The target is FliS from Thermodesulfobacteriales, a chaperone for flagellin. The binder, a 76-residue minibinder, meets it at a mostly helical site where hydrophobic side chains lie among charged ones. All structures and binding outcomes here are computed; none come from measurement.

Target sequence: MYNAALNAYRKNAVTTVEDPQKIVKLLFEEAIKELSLTKNFFDEPLKRGKHLGRAIALVGELQAGVNLEKGGEAAEFLYGLYGAIIRELSQLNGNYKQAEEVIERSIRYLSELKRIWVEQVLNLPSQEKTKPSQASERLAVNAG

Starting binder: MTVEELIEKLERYAERQIELEKRGKAKSPKSGEEWKRMARSAKKRAKYPDESSFDYSQLILAIAVALRILEKLLEE

Predicted complex (target, then binder):
Amino acid sequence: MYNAALNAYRKNAVTTVEDPQKIVKLLFEEAIKELSLTKNFFDEPLKRGKHLGRAIALVGELQAGVNLEKGGEAAEFLYGLYGAIIRELSQLNGNYKQAEEVIERSIRYLSELKRIWVEQVLNLPSQEKTKPSQASERLAVNAG
Amino acid sequence: MTVEELIEKLERYAERQIELEKRGKAKSPKSGEEWKRMARSAKKRAKYPDESSFDYSQLILAIAVALRILEKLLEE
Repeated sequence: MYNAALNAYRKNAVTTVEDPQKIVKLLFEEAIKELSLTKNFFDEPLKRGKHLGRAIALVGELQAGVNLEKGGEAAEFLYGLYGAIIRELSQLNGNYKQAEEVIERSIRYLSELKRIWVEQVLNLPSQEKTKPSQASERLAVNAG
Repeated sequence: MTVEELIEKLERYAERQIELEKRGKAKSPKSGEEWKRMARSAKKRAKYPDESSFDYSQLILAIAVALRILEKLLEE
């Protein structure tokens, strides 16, 4: 139950004055933060595993927010995209170079998703131009 | 860019994907027809926008991500 405090935080944010859509932004940010910590603590197996597990759970929360019954094919696509990220992260091994590549790719995916959410859902200014990456294409292949 | 503009662009890019498939040049996780159906389904849902609706916000994200993927595929 490593997400109990995070779940309580999310519930409190929903019941406070914060916009539920801002909660999604926080989930992206926290997942990215936990993945960065996974890299930083890679030589410490217990800390690495803790942060990786938290990151996977946060992406799982994002995935759980997708309503497949009402969202149609677009929702199925997004659900599969989150599933692909979870699958890659869950398959990490102790090889630092391979793990670093997967973790950095996952951070790029989540950063791109966060940027789109901020720009298109929250209607806030975005950072400067970010080109699409081949990593996004690879995730779509795995999801399909 | 508005949600409607995103959906229209996705539809146009899906049509370009269909043309590439006819020439045997496209590689994509979805066929161009599948991308086009996604765009048309999103257009139908966008007729009832509820900007405070969590489900509508997820639709926006999905469409924008799909468009970014198609843009990359069409750049080759």

Each mutant is built on the baseline, the best design so far, and compared with it.

## Mutant 1: W35M, R37H

In binder helix 2, W35 rests on target F77 and R37 forms a salt bridge with target E73. When introduced together, W35M and R37H are predicted to impair binding severely. The complex cannot be modelled reliably. Losing either the large ring or the positive charge could be responsible.

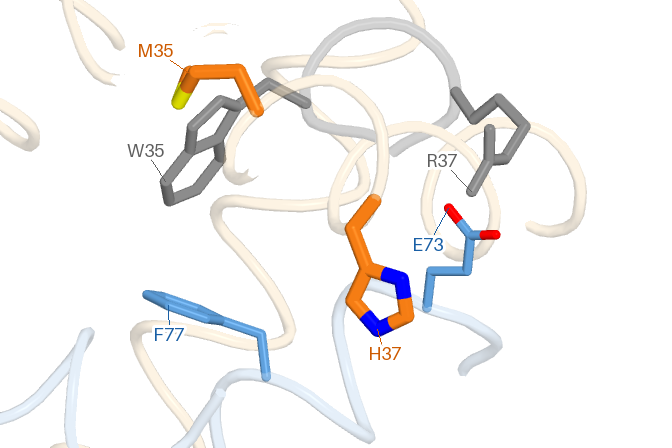
R37H and W35M on the earlier pose near target E73 and F77, with old side chains gray, new ones orange and target residues blue. Only one of the repeated predictions is pictured each time, with dashes for its possible hydrogen bonds; the discussion ignores those that don't recur across predictions.

## Mutant 2: Q58P

Q58, in binder helix 3, touches target W117. For the Q58P variant, the interface is predicted to bind far worse. No dependable pose emerges. Proline lacks a backbone NH and may disrupt the helix.

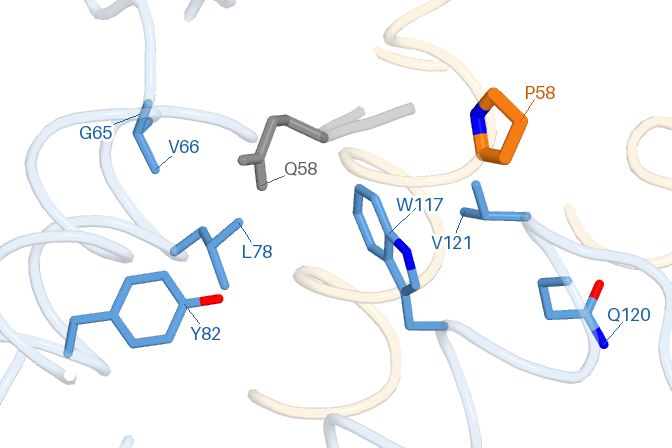
Q58P on the earlier pose, near target G65, L78 and W117.

## Mutant 3: Q58K

The same glutamine beside target W117 now becomes lysine. Adding Q58K should make binding much weaker, according to the prediction. Placement is again uncertain. Lysine suits helices, so its length or charge is the likelier problem.

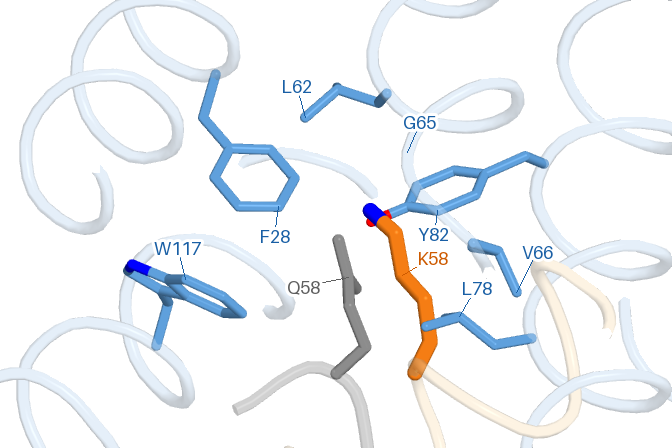
Q58K on the earlier pose, near target F28, L78 and W117.

## Mutant 4: F54W

F54, in binder helix 3, lies against target V24 and G65. The computed verdict on F54W is essentially unchanged binding, and the baseline stays. Tryptophan keeps those contacts, reaches target L6, P20 and W117, and hydrogen-bonds to the G65 backbone. More contact does not necessarily make a better design.

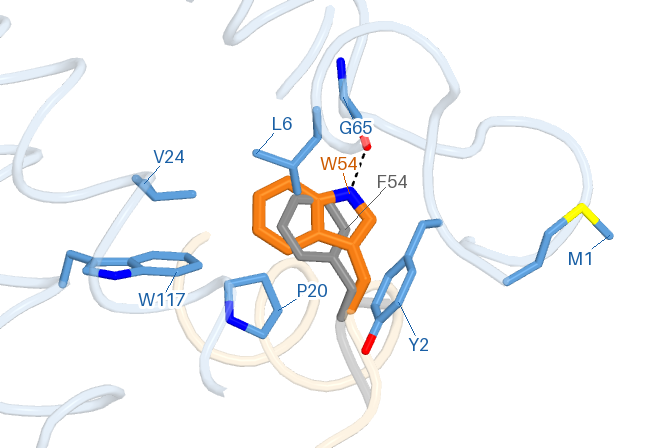
F54W with target L6, P20, V24, G65 and W117.

## Mutant 5: K30Y, V65E

Binder loop residue K30 touches target F77, while V65 in helix 3 meets F77 and I116. When introduced together, K30Y and V65E are predicted to impair binding greatly. The docking is unreliable. Burying glutamate among hydrophobic side chains is a plausible cause, though tyrosine may contribute.

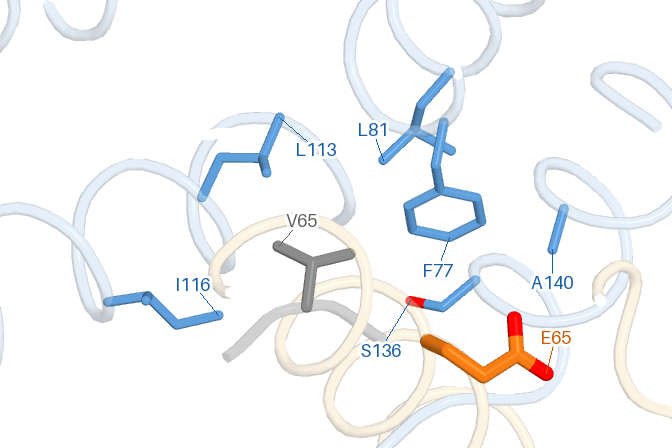
V65E on the earlier pose, near target F77, L113 and I116.

## Mutant 6: M1L, L61R, A62Q

The binder's M1 only grazes target Q120. In helix 3, L61 nestles among target L78, L113, I116 and W117, and A62 meets A74 and L78. For this variant, the interface is predicted to bind far worse. No trustworthy complex forms. Arginine probably clashes with the hydrophobic surroundings and glutamine may be too large, but their effects cannot be separated.

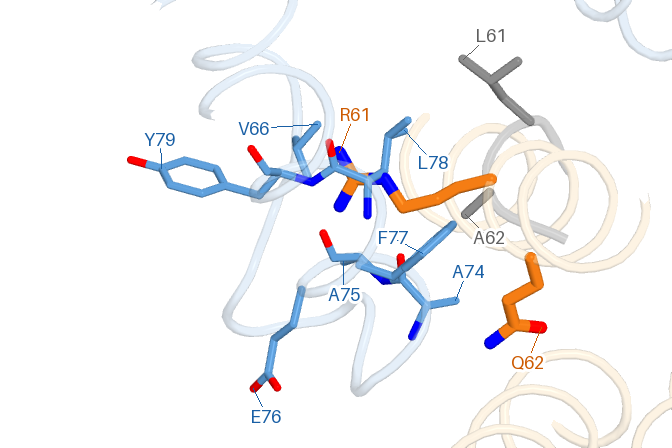
L61R and A62Q on the earlier pose, near target A74, F77 and L78.

## Mutant 7: S41D, F54E

S41, in binder helix 2, has no lasting target contact, and F54 touches target V24 and G65. Adding S41D and F54E is expected to make binding much tighter, and both enter the baseline. D41 hydrogen-bonds to the backbone of target E73, while E54 touches P20. The new bond may anchor helix 2, although neither mutation is tested alone. An aromatic ring at 54 appears dispensable.

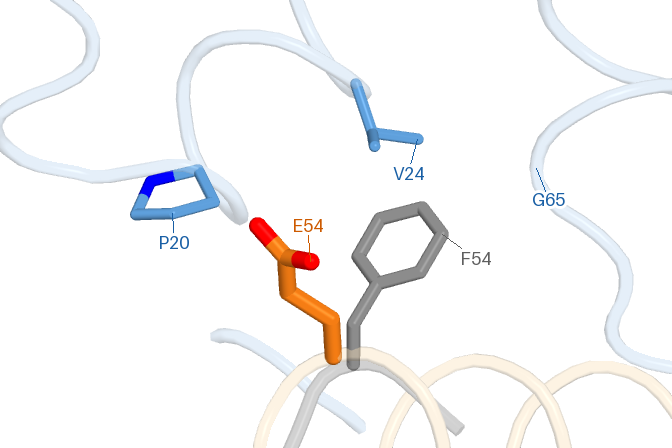
F54E with target P20, V24 and G65.

## Mutant 8: R45N, Q58E

R45, in binder helix 2, hydrogen-bonds to the backbone of target K70 and lies along G71 and G72. Q58 touches target W117. The computed verdict on R45N with Q58E is sharply reduced binding. The binder's position is uncertain. Asparagine may not reach K70, or position 58 may dislike charge, as Q58K suggested.

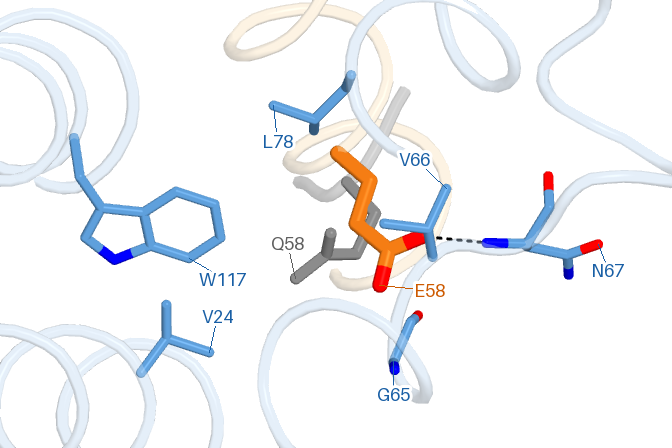
Q58E with target G65, N67, L78 and W117.

## Mutant 9: R68P

R68, in binder helix 3, forms a salt bridge with target E112, close to the like-charged R115. When introduced into this binder, R68P is predicted to impair binding severely. No reliable pose results. Proline removes the charge and probably distorts the helix too.

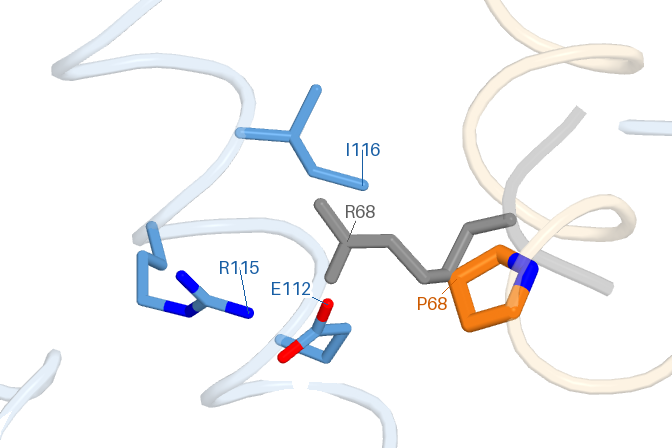
R68P on the earlier pose, near target E112, R115 and I116.

## Mutant 10: P29M

P29, in a binder loop, makes no consistent target contact in this baseline. For the P29M variant, the interface is predicted to bind better, and the mutation is kept. Methionine reaches target F77 and L81. Its flexible, nonpolar side chain likely extends the cover over this hydrophobic patch.

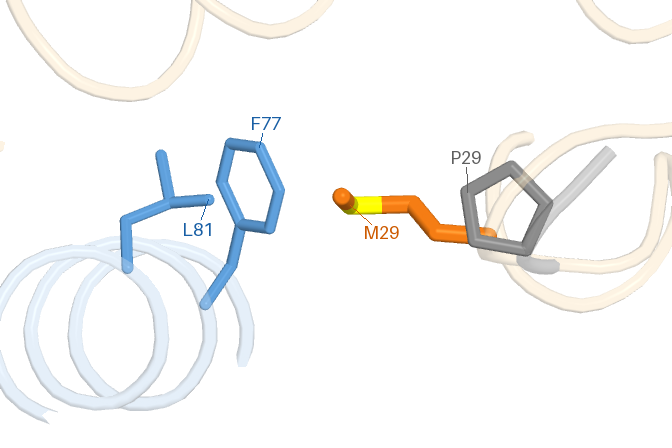
P29M with target F77 and L81, the old binder laid onto the new pose.

## Mutant 11: M38I

M38, in binder helix 2, spans target E73, A74 and F77. Adding M38I is expected to make binding much weaker. Isoleucine retains only A74 and the pose shifts, separating binder Q58 from target L78 and binder V65 from F77. A shorter, branched side chain apparently cannot match methionine's reach.

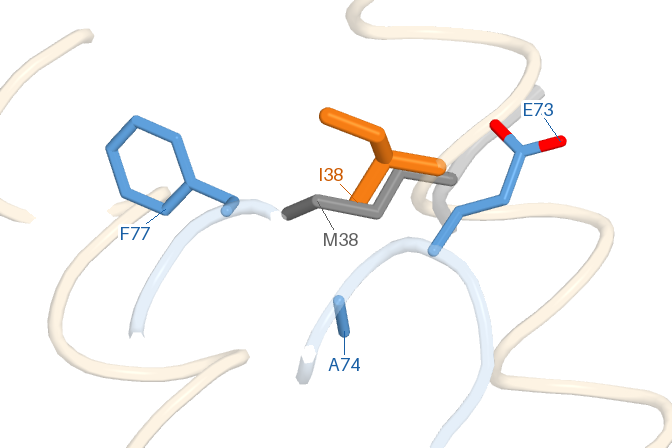
M38I with target E73, A74 and F77.

## Mutant 12: M29F, R45M, A62G

Binder M29 touches target F77 and L81, R45 bonds to the K70 backbone, and A62 meets A74 and L78. The computed verdict on these mutations is greatly reduced binding. F29 loses L81, M45 stays beside G71 and G72 without the hydrogen bond, and G62 only brushes the target. The losses may add up, and glycine may also loosen helix 3.

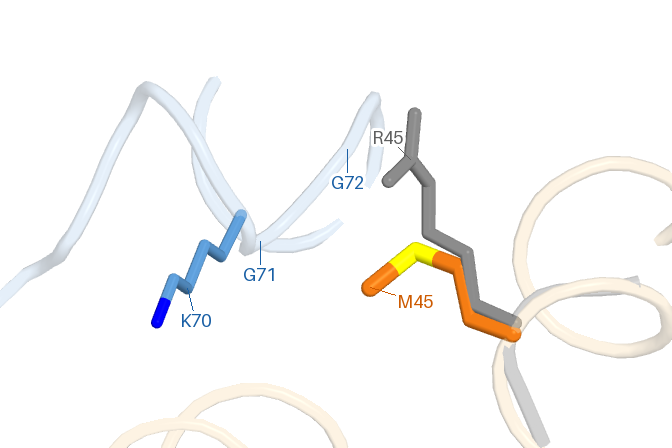
R45M with target K70, G71 and G72.

## Mutant 13: R37N

Binder R37 pairs with target E73. When introduced alone, R37N is predicted to impair binding severely. The complex cannot be placed with confidence. Short, neutral asparagine cannot form the salt bridge, whose loss may also explain mutant 1.

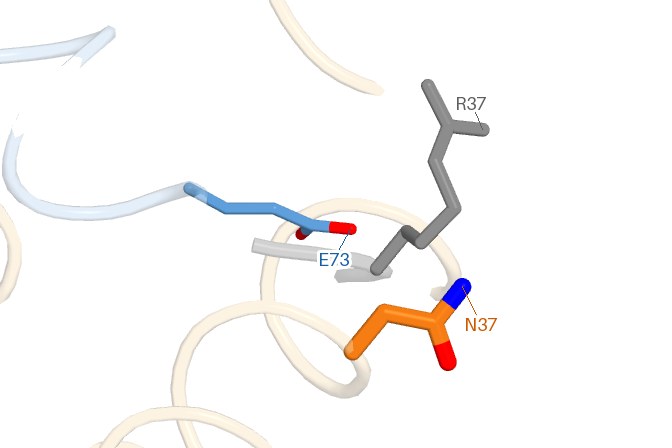
R37N with target E73.

## Mutant 14: V65A, R68K, E75L

In binder helix 3, V65 touches target F77 and L113, R68 pairs with E112, and E75 has no persistent contact. For this variant, the interface is predicted to bind far worse. Its arrangement is unresolved. Lysine preserves the charge, so a gap left by alanine is a reasonable suspect, but no mutation is isolated.

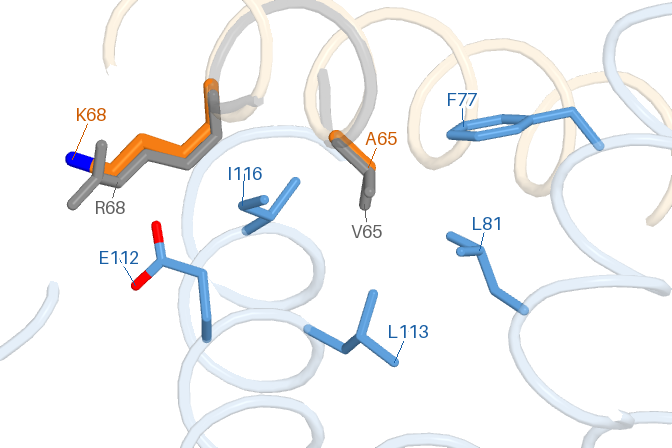
R68K and V65A on the earlier pose, near target F77, E112 and L113.

## Mutant 15: R45K, P49M, Q58N

Binder R45 bonds to the target K70 backbone, loop residue P49 makes no regular contact, and Q58 touches target L78 and W117. Adding these mutations is expected to make binding tighter, and all three join the baseline.

N58 keeps L78 and hydrogen-bonds to the backbone of target G65. K45 and M49 only skim the region around K70. Binder D55 loses its hydrogen bond to N67, A62 loses L78, and D41 sits near the like-charged E73. A short, neutral amide at 58 may outweigh these costs, but the credit belongs to the set.

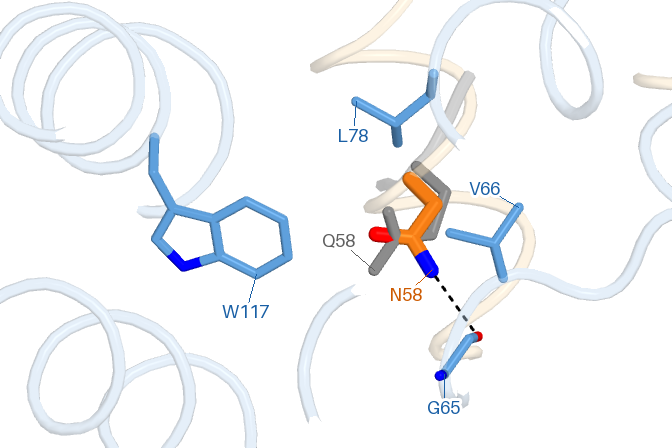
Q58N with target G65, V66, L78 and W117.

## Mutant 16: M38Y, E54V, R68L

Binder M38 spans target E73, A74 and F77, E54 now touches G65, and R68 pairs with E112. The computed verdict on this combination is sharply reduced binding. Y38 keeps methionine's partners, V54 meets P20 and L68 meets I116. Binder D55 regains its bond to N67, but the salt bridges to both E112 and E73 vanish, which may explain the decline.

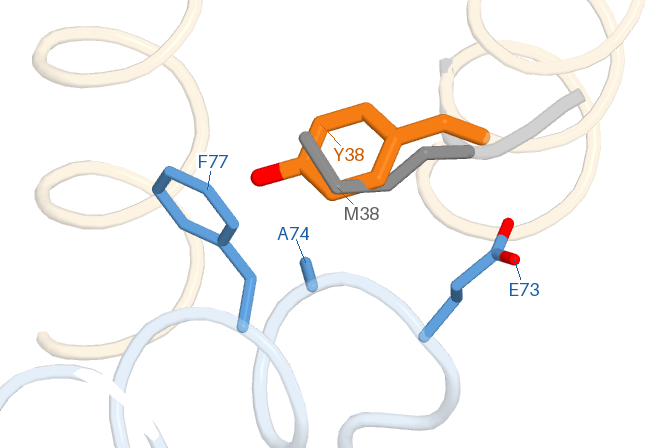
M38Y with target E73, A74 and F77.

## Mutant 17: M38A, M49L

Binder M38 covers target E73, A74 and F77, while M49 brushes K70 and G71. When introduced together, M38A and M49L are predicted to impair binding greatly. L49 settles against K70, but A38 merely grazes E73, and binder K30 loses F77. Shortening residue 38 is the likelier cause, consistent with M38I.

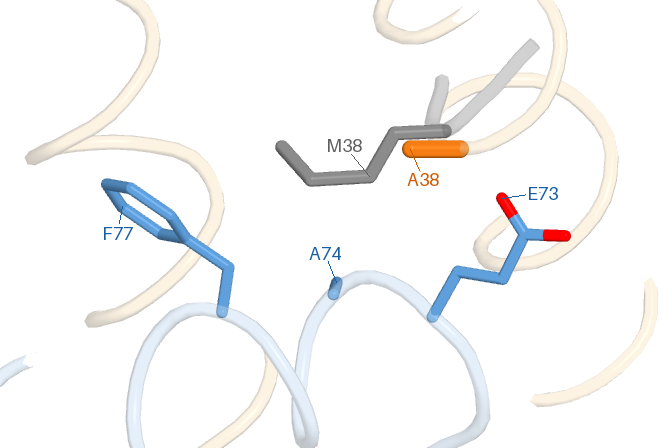
M38A with target E73, A74 and F77.

## What the target wants

The best design is mutant 15, carrying P29M, S41D, R45K, P49M, F54E and Q58N. Its interface is modelled confidently, and it is predicted to bind far better than the start.

Final binder: MTVEELIEKLERYAERQIELEKRGKAKSMKSGEEWKRMARDAKKKAKYMDESSEDYSNLILAIAVALRILEKLLEE

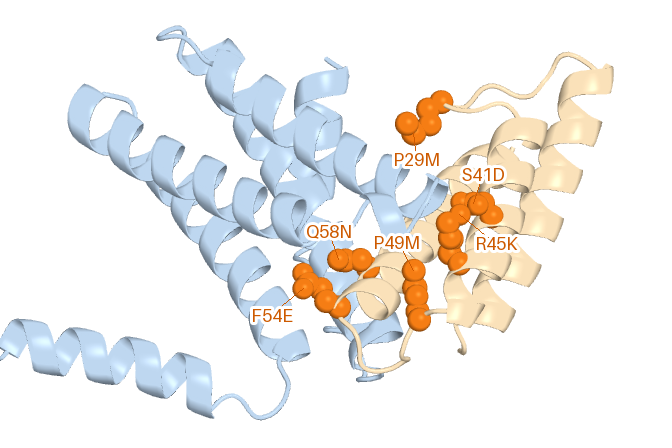
The final complex, with the target pale blue, the binder pale orange and the changed side chains as orange spheres.

The predictions favor nonpolar cover around target F77, supplied by binder M29, W35, M38, V65, A66, I69 and the stem of K30. Long, unbranched methionine suits positions 29 and 38. Nearby, binder L61 fills the patch formed by target L78, L113, I116 and W117, with small A62 against A74.

Around this core, they favor arginine at binder 37 for target E73 and, on less direct evidence, at 68 for E112. Short polar side chains at 41 and 58 reach the target backbone at E73 and G65, though each arrived with other mutations. Position 54 is more permissive.

The predictions argue against proline in helix 3, charge at 58, 61 or 65, shorter side chains at 38, and giving up the salt bridges.